A surface that mixes oily side chains with charged and polar ones poses a double problem: a binder has to shield the oily groups from water without leaving the polar ones stranded. The site considered here, a largely helical patch on a cation transporter from Anaerobiospirillum, was a surface of this kind.

The target sequence was: MGFVTNLAIKGKAKFLVSQVQIASMIEGRLRVIYSELKHDAELRSQVHNELSQIKEITSFTINPITGSVVINYDQTKAAQNQFLSELLLQAHAKWQKARA

The starting design, a 93-residue minibinder, was: SLKKYRKYALKKLAQLVQYLMRKEKGPDGKLASKLAAELIKVYFKVFQAKSEKEIVKILKNYAKTVKGSGSSMEKRIYKTLTSAIKMEKILNN

Predicted structure:
């Protein structure tokens, strides 16, 4: 994660959200689909490693058959992690836009 | 068409960003993070571009910033962007 500016965090979160489909979103739970996960074991390992390093994520699953990632996180602590909070903000905005 | 070329350019840019993100934990991680952040900005400029000529200009402007640089990451960026710029002429021929 390194020493990254707020703009870099926002840009990275926006880019990552732009690459996935938001399948569902409720308080404390985010489900995304990224079809590349079905065919790229190195990518699955990378995603697993990155999610494992975020303390505010309580659990996650990566389904290689569907390309689905389910992320469970502590809603009350999410704001304490700049990357996670920005990711959730961008995901929520995309989720609402897709439903409008 | 603009739609087809934009889709092609965005795909190439996204592949570069993903490549650089994989390099963030390697020995040149600081450079990889800097380049990834810059390419993300380029990605969204291309997304918002209103013509193929604007896309080419955006790609050319960024390619100049990495031209002649010594790192393998910067060389790969330059090669990929230069190829994408040439693809615009191919698609309009």
């Amino acid at each position: 994660m390194g020493f990254v500016t707020n703009l870099a965090i926002k840009g990275k979160a926006k880019f990552l959200v732009s690459q996935v489909q938001i399948a569902s979103m409720i308080e404390g739970r985010l489900r995304v689909i990224y079809s590349e996960l079905k065919h790229d074991a190195e990518l699955r390992s990378q995603v697993h490693n990155e999610l494992s390093q975020i303390k505010e994520i309580t659990s996650f699953t990566i389904n290689p058959i569907t390309g689905s990632v389910v992320i469970n996180y502590d809603q009350t602590k999410a704001a304490q992690n700049q990357f996670l909070s920005e990711l959730l903000l961008q995901a929520h905005a995309k989720w609402q836009k897709a439903r409008a | 068409s603009l739609k087809k070329y934009r889709k092609y350019a965005l795909k190439k840019l996204a592949q570069l960003v993903q490549y650089l993100m994989r390099k963030e934990k390697g020995p040149d991680g600081k450079l990889a993070s800097k380049l990834a952040a810059e390419l993300i900005k380029v990605y969204f400029k291309v997304f918002q571009a209103k013509s193929e000529k604007e896309i080419v200009k955006i790609l050319k402007n960024y390619a100049k910033t990495v031209k002649g640089s010594g790192s393998s990451m910067e060389k790969r960026i330059y090669k990929t962007l230069t190829s994408a710029i040439k693809m615009e002429k191919i698609l309009n021929n």

All structures and effects described here were computed by modelling the complex, and none was measured. Each round made one or more replacements in the working design, the best so far, and was compared with it.

At the start, A14, V17 and M21 of the binder's first helix and I40, Y43 and F44 of its second lay against the target's F15. Binder Q18 and Y43 hydrogen-bonded to target Y34 and Q19 respectively, and binder E24 formed a salt bridge with target K12.

Round 1 changed Y to H at position 43, and the binder was predicted to bind less readily. The tyrosine had rested on target F15 while bonding to Q19. With histidine, the model found no reliable placement for the binder, leaving no new contacts to explain the loss. The starting design was kept.

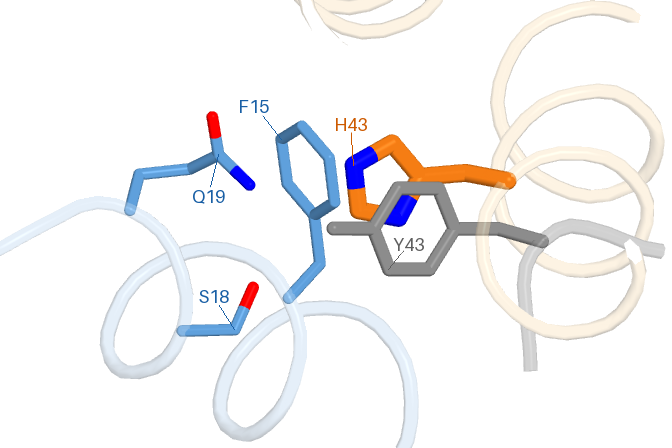
Y to H at position 43 beside target F15, S18 and Q19, with the old side chain in gray, the new one in orange and target residues in blue. Here and below, any dashes link polar atoms that lie close in one sampled model; the text goes by what most predictions agree on, which may be fewer bonds.

Round 2 combined G to P at position 29, Y to H at position 43 and F to W at position 47, and predicted binding worsened. Neither G29 nor F47, both in the second helix, had made steady contact with the target. The complex was again uncertain, no single replacement could be blamed, and all were set aside.

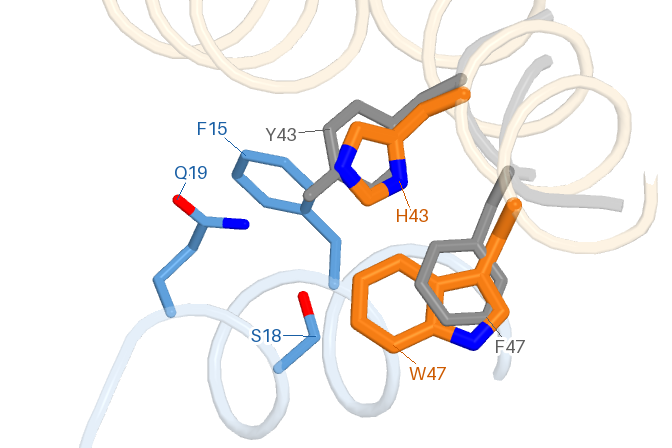
Y to H at position 43 and F to W at position 47, with target F15, S18 and Q19.

In round 3, the variant with D to N at position 28 was expected to bind about as tightly as the working design. This loop residue had no lasting contact with the target in either form, which probably made its charge unimportant. The aspartate stayed.

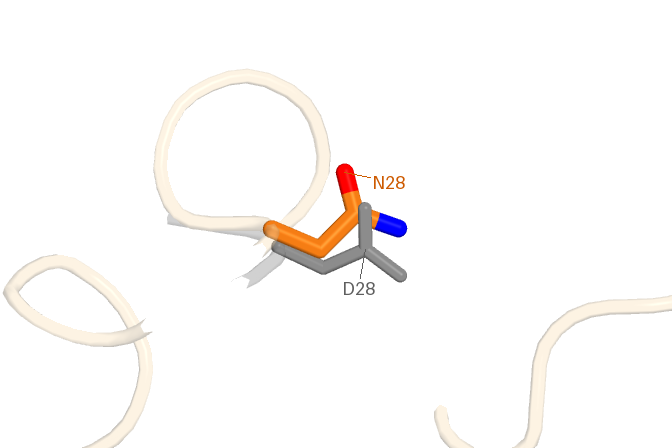
D to N at position 28, with no target residue near enough to draw.

Round 4 changed A to Y at position 14, and the modelled binder bound far less readily. Alanine had set its methyl group against target F15, whereas the tyrosine variant had no dependable pose. A plausible inference was that the ring needed more room than the site offered. Alanine was retained.

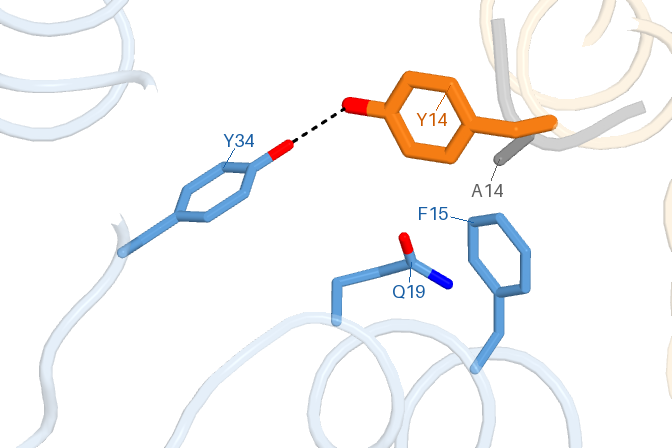
A to Y at position 14, near target F15, Q19 and Y34.

Round 5 brought together Q to F at position 18, R to K at position 22 and Y to H at position 43, and predicted binding improved greatly. Where Q18 had hydrogen-bonded to target Y34, F18 nestled against F15, L16, Y34 and L43, and made a backbone hydrogen bond with Q46. R22 had only grazed target E42 and Q46, but K22 formed a salt bridge with E42. H43 kept the tyrosine's contacts with F15 and Q19. Elsewhere, binder K11 and K25 gained salt bridges to target E36 and E50.

Burying a phenyl ring among nonpolar neighbours was an attractive explanation, although this round could not divide the credit. The histidine that had hurt on its own was at least tolerated in this company. The variant became the working design, with all three replacements.

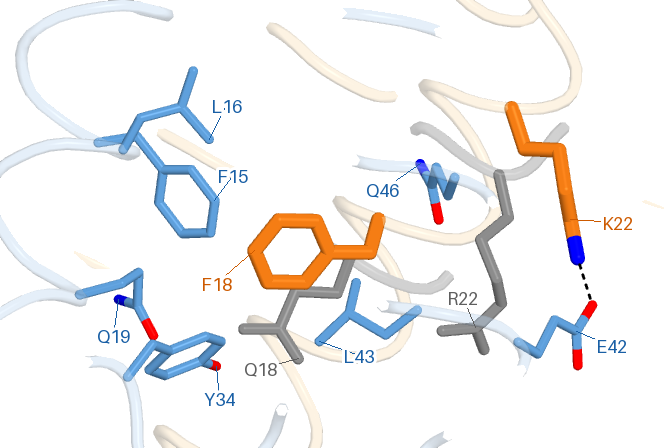
Q to F at position 18 and R to K at position 22, with target F15, L16, Q19, Y34, E42, L43 and Q46.

In round 6, the variant with H to S at position 43 was computed to bind far less tightly than the working design. Serine hardly reached target F15 and lost the hydrogen bond to Q19. Binder A14 also lost touch with F15, and F18 with target L43 and Q46. A side chain this short apparently could not support the surrounding interface, so histidine stayed.

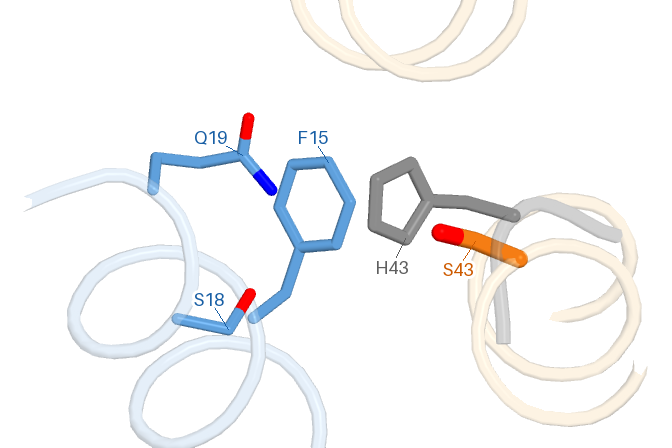
H to S at position 43, beside target F15, S18 and Q19.

Round 7 changed K to A at position 22, and the binder was predicted to bind much as before. The salt bridge to target E42 gave way to packing against Q46, and the bridge from binder K25 to E50 disappeared too. Exposed ion pairs often earn little because water competes for both partners, and the new packing may have offset the loss. With nothing gained, K22 remained.

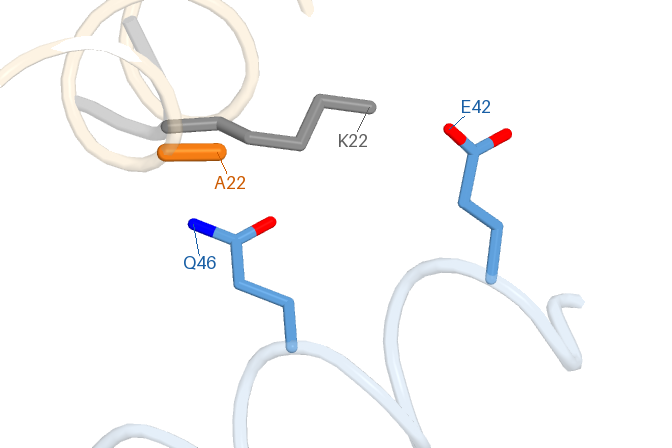
K to A at position 22, with target E42 and Q46.

Round 8 concerned K to S at position 11, and modelled binding worsened. Lysine had reached from the first helix to pair with target E36, while the short, neutral serine made no steady contact. This salt bridge seemed to matter more than the one at position 22, and the lysine was kept.

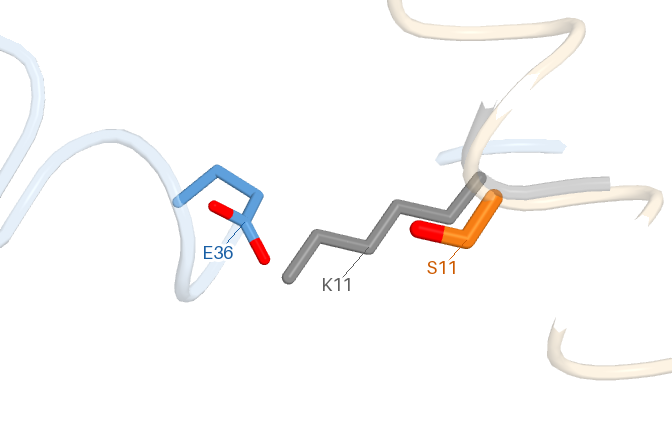
K to S at position 11, with target E36.

In round 9, the variant with V to I at position 17, K to G at position 22 and E to G at position 24 was expected to bind far less tightly. The original residues had met target F15, E42 and K12 respectively, and the variant could not be placed with confidence. Glycines could have loosened the first helix as well as removing salt bridges, or isoleucine could have crowded F15. The causes were inseparable, and none of these replacements was adopted.

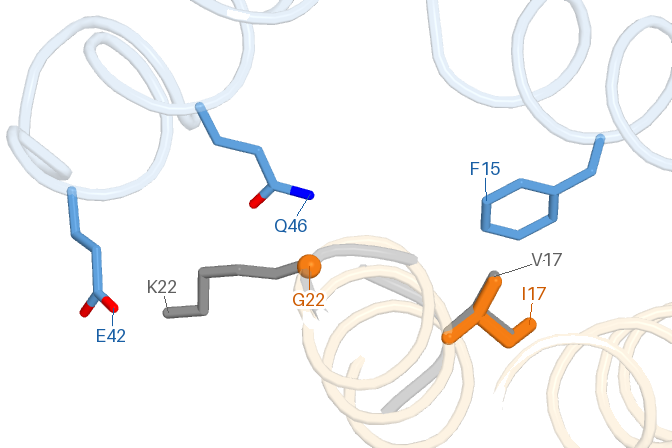
K to G at position 22 and V to I at position 17, laid onto the earlier design's pose, with target F15, E42 and Q46.

Round 10 changed F to Q at position 18, K to A at position 25 and I to M at position 40, and the binder was predicted to bind far less readily. No trustworthy pose emerged. The variant gave up the ring that had sat among target F15, L16, Y34 and L43, and the lysine that had engaged E50 and Q53. It also altered the side chain covering G11 and F15. Any of these might have contributed, and the working design stood.

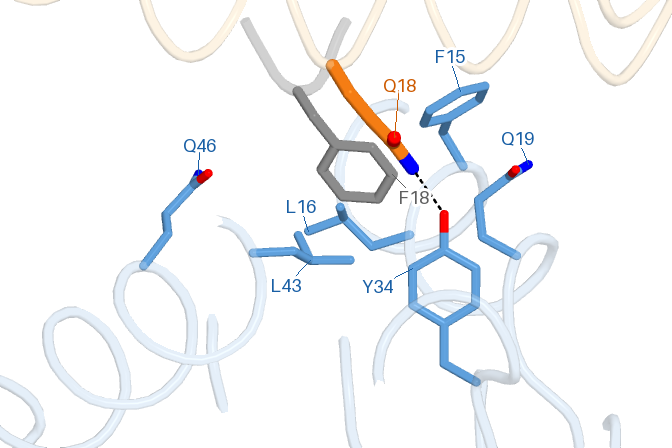
F to Q at position 18, with target F15, L16, Q19, Y34, L43 and Q46.

Round 11 examined K to R at position 25, and computed binding improved. Like lysine, arginine formed a salt bridge with target E50 and a hydrogen bond with Q53. The partners alone therefore did not explain the gain, though arginine's broad guanidinium group may have served both with better geometry. R25 entered the working design.

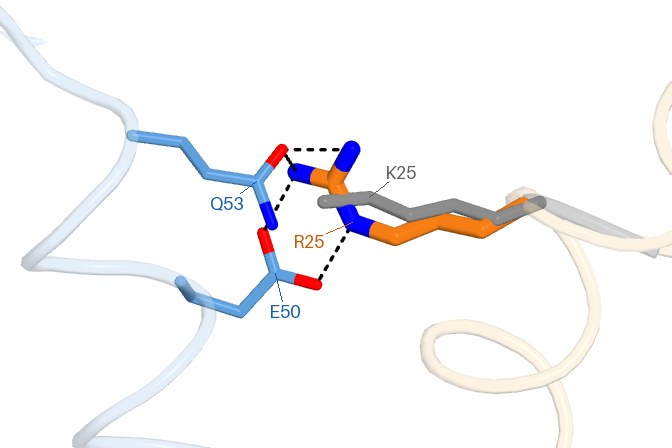
K to R at position 25, with target E50 and Q53.

In round 12, the variant with E to Q at position 38 was predicted to bind about as tightly as the working design. Although it lay in the second helix, this residue had no regular target partner before or after its charge was removed. The glutamate was left in place.

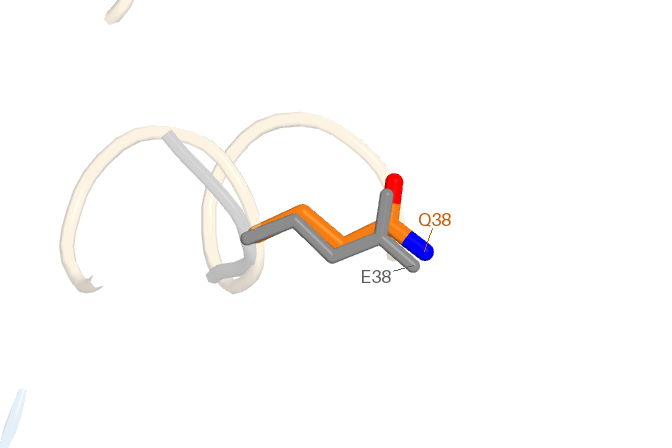
E to Q at position 38, with no target residue within drawing range.

Round 13 changed G to P at position 29, and the modelled binder bound more readily. Neither residue made steady contact with the target, so contacts offered no explanation. Proline restricts the backbone and often suits the start of a helix, and it may have steadied the second helix here. This replacement, part of the unfavorable combination in round 2, was now carried forward.

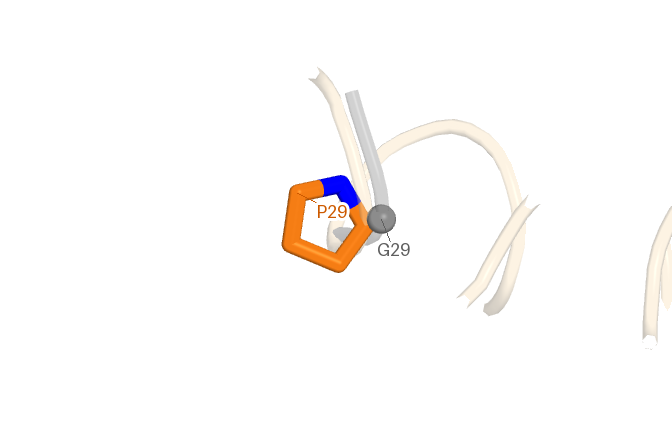
G to P at position 29, with no target residue close enough to show.

Round 14 joined K to M at position 11, I to Y at position 40 and F to L at position 44, and predicted binding worsened sharply. M11 lost the pairing with target E36. Y40 still covered target G11, K12 and F15, but L44 merely brushed K14, where phenylalanine had lain against K14, F15 and S18. The binder shifted, and its F18 came away from target L16, Y34 and L43. The damage thus spread beyond the replaced positions, and the whole set was dropped.

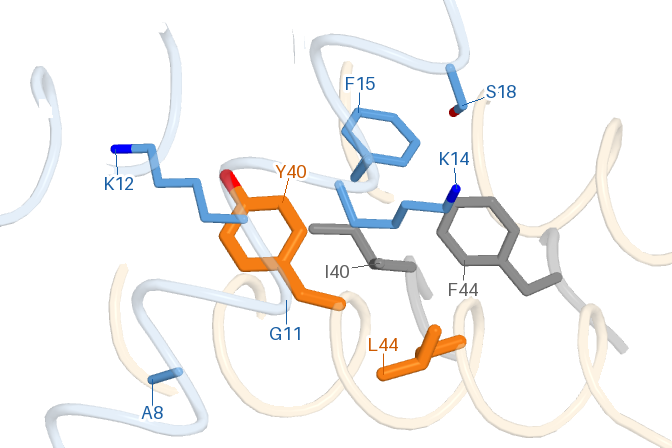
I to Y at position 40 and F to L at position 44, with target A8, G11, K12, K14, F15 and S18.

In round 15, the variant with A to L at position 14 was expected to bind far less tightly than the working design. Leucine reached beyond target F15 to Q19 and Y34, and the binder moved, pairing its K7 with target E36 and its K11 with target D40. Meanwhile binder F18 lost its hold on F15, Y34 and Q46. The new contacts apparently came at the cost of a better overall fit, so alanine stayed.

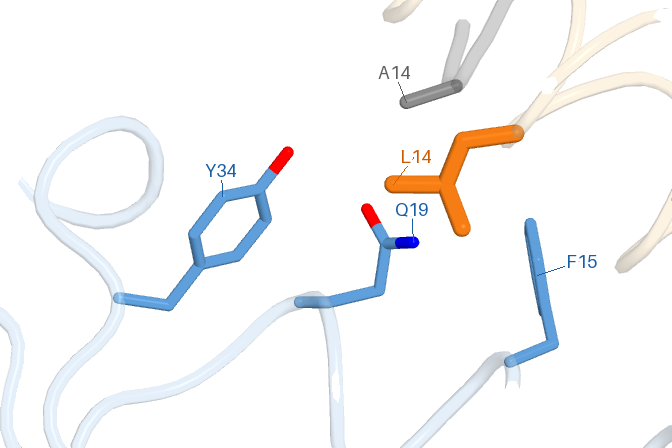
A to L at position 14, with target F15, Q19 and Y34.

Round 16 changed F to Y at position 18, I to G at position 40 and F to L at position 44, and the binder was predicted to bind far less readily. All three original residues had touched target F15, and the variant had no settled pose. It added a hydroxyl to a ring in largely nonpolar surroundings and stripped packing surface from the second helix. Either could have been costly, and nothing was carried forward.

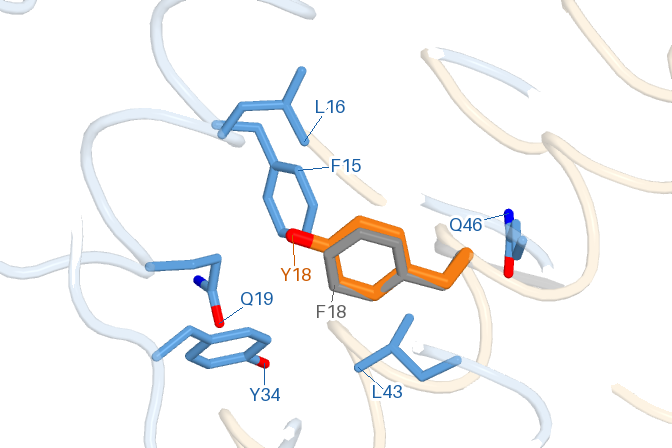
F to Y at position 18, laid onto the earlier design's pose, with target F15, L16, Q19, Y34, L43 and Q46.

Round 17 concerned A to M at position 14, and computed binding worsened greatly. The alanine's close fit against target F15 gave way to an uncertain complex. Even a flexible, unbranched side chain seemed too large, in keeping with the tyrosine and leucine results. Alanine was again retained.

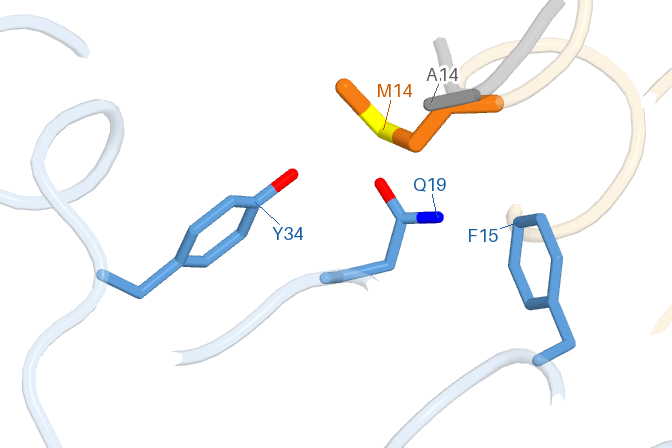
A to M at position 14, near target F15, Q19 and Y34.

In round 18, the variant with K to H at position 11, A to W at position 14 and F to Q at position 18 was predicted to bind far less tightly. The model could not position it reliably. It lacked the lysine that had paired with target E36, put a bulky ring where alanine had met F15, and made position 18 polar again. Each was a plausible liability, though their shares were unknown, and the working design was unchanged.

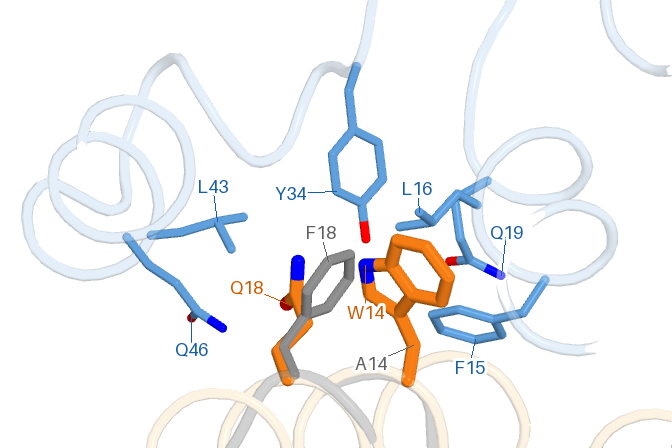
A to W at position 14 and F to Q at position 18, laid onto the earlier design's pose, with target F15, L16, Q19, Y34, L43 and Q46.

The best design overall came from round 13. It carried Q to F at position 18, R to K at position 22, K to R at position 25, G to P at position 29 and Y to H at position 43. Its interface was modelled with confidence, and it was predicted to bind far better than the starting design.

Its sequence was: SLKKYRKYALKKLAQLVFYLMKKERGPDPKLASKLAAELIKVHFKVFQAKSEKEIVKILKNYAKTVKGSGSSMEKRIYKTLTSAIKMEKILNN

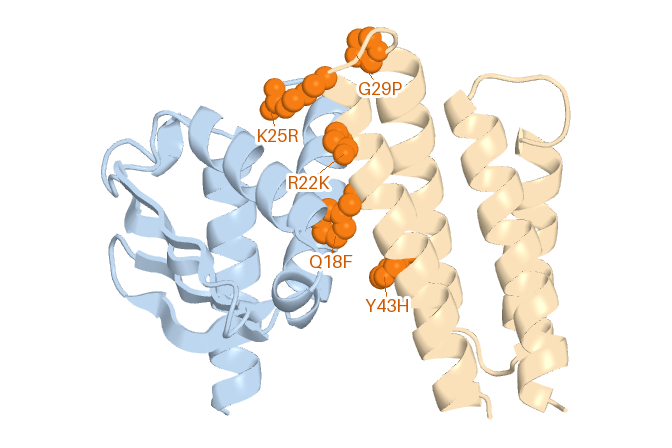
The whole final complex, with the target in pale blue, the binder in pale orange and the side chains that differ from the start as orange spheres.

Taken together, the predictions favored a binder that enclosed the target's F15 between two helices, using A14, V17, F18, M21, I40, H43 and F44. Position 14 needed to stay small. Position 43 called for a polar ring able to touch F15 and bond to Q19, with histidine serving once the other round 5 replacements were present. Phenylalanine at position 18, reaching target L16, Y34 and L43, was favored, as were I40 and F44, although these positions were only ever changed in combination.

Around that core, the predictions favored lysine at binder position 11 for target E36 and arginine at position 25 for E50 and Q53. Binder E24 paired with target K12 but was never tested alone, while the charge at position 22 appeared dispensable. Proline at position 29 helped without steady contact with the target. The things to avoid were bulk at position 14, a very short side chain at 43, loss of the positive charge at 11, and combinations that thinned the packing around F15 or pulled F18 from its seat.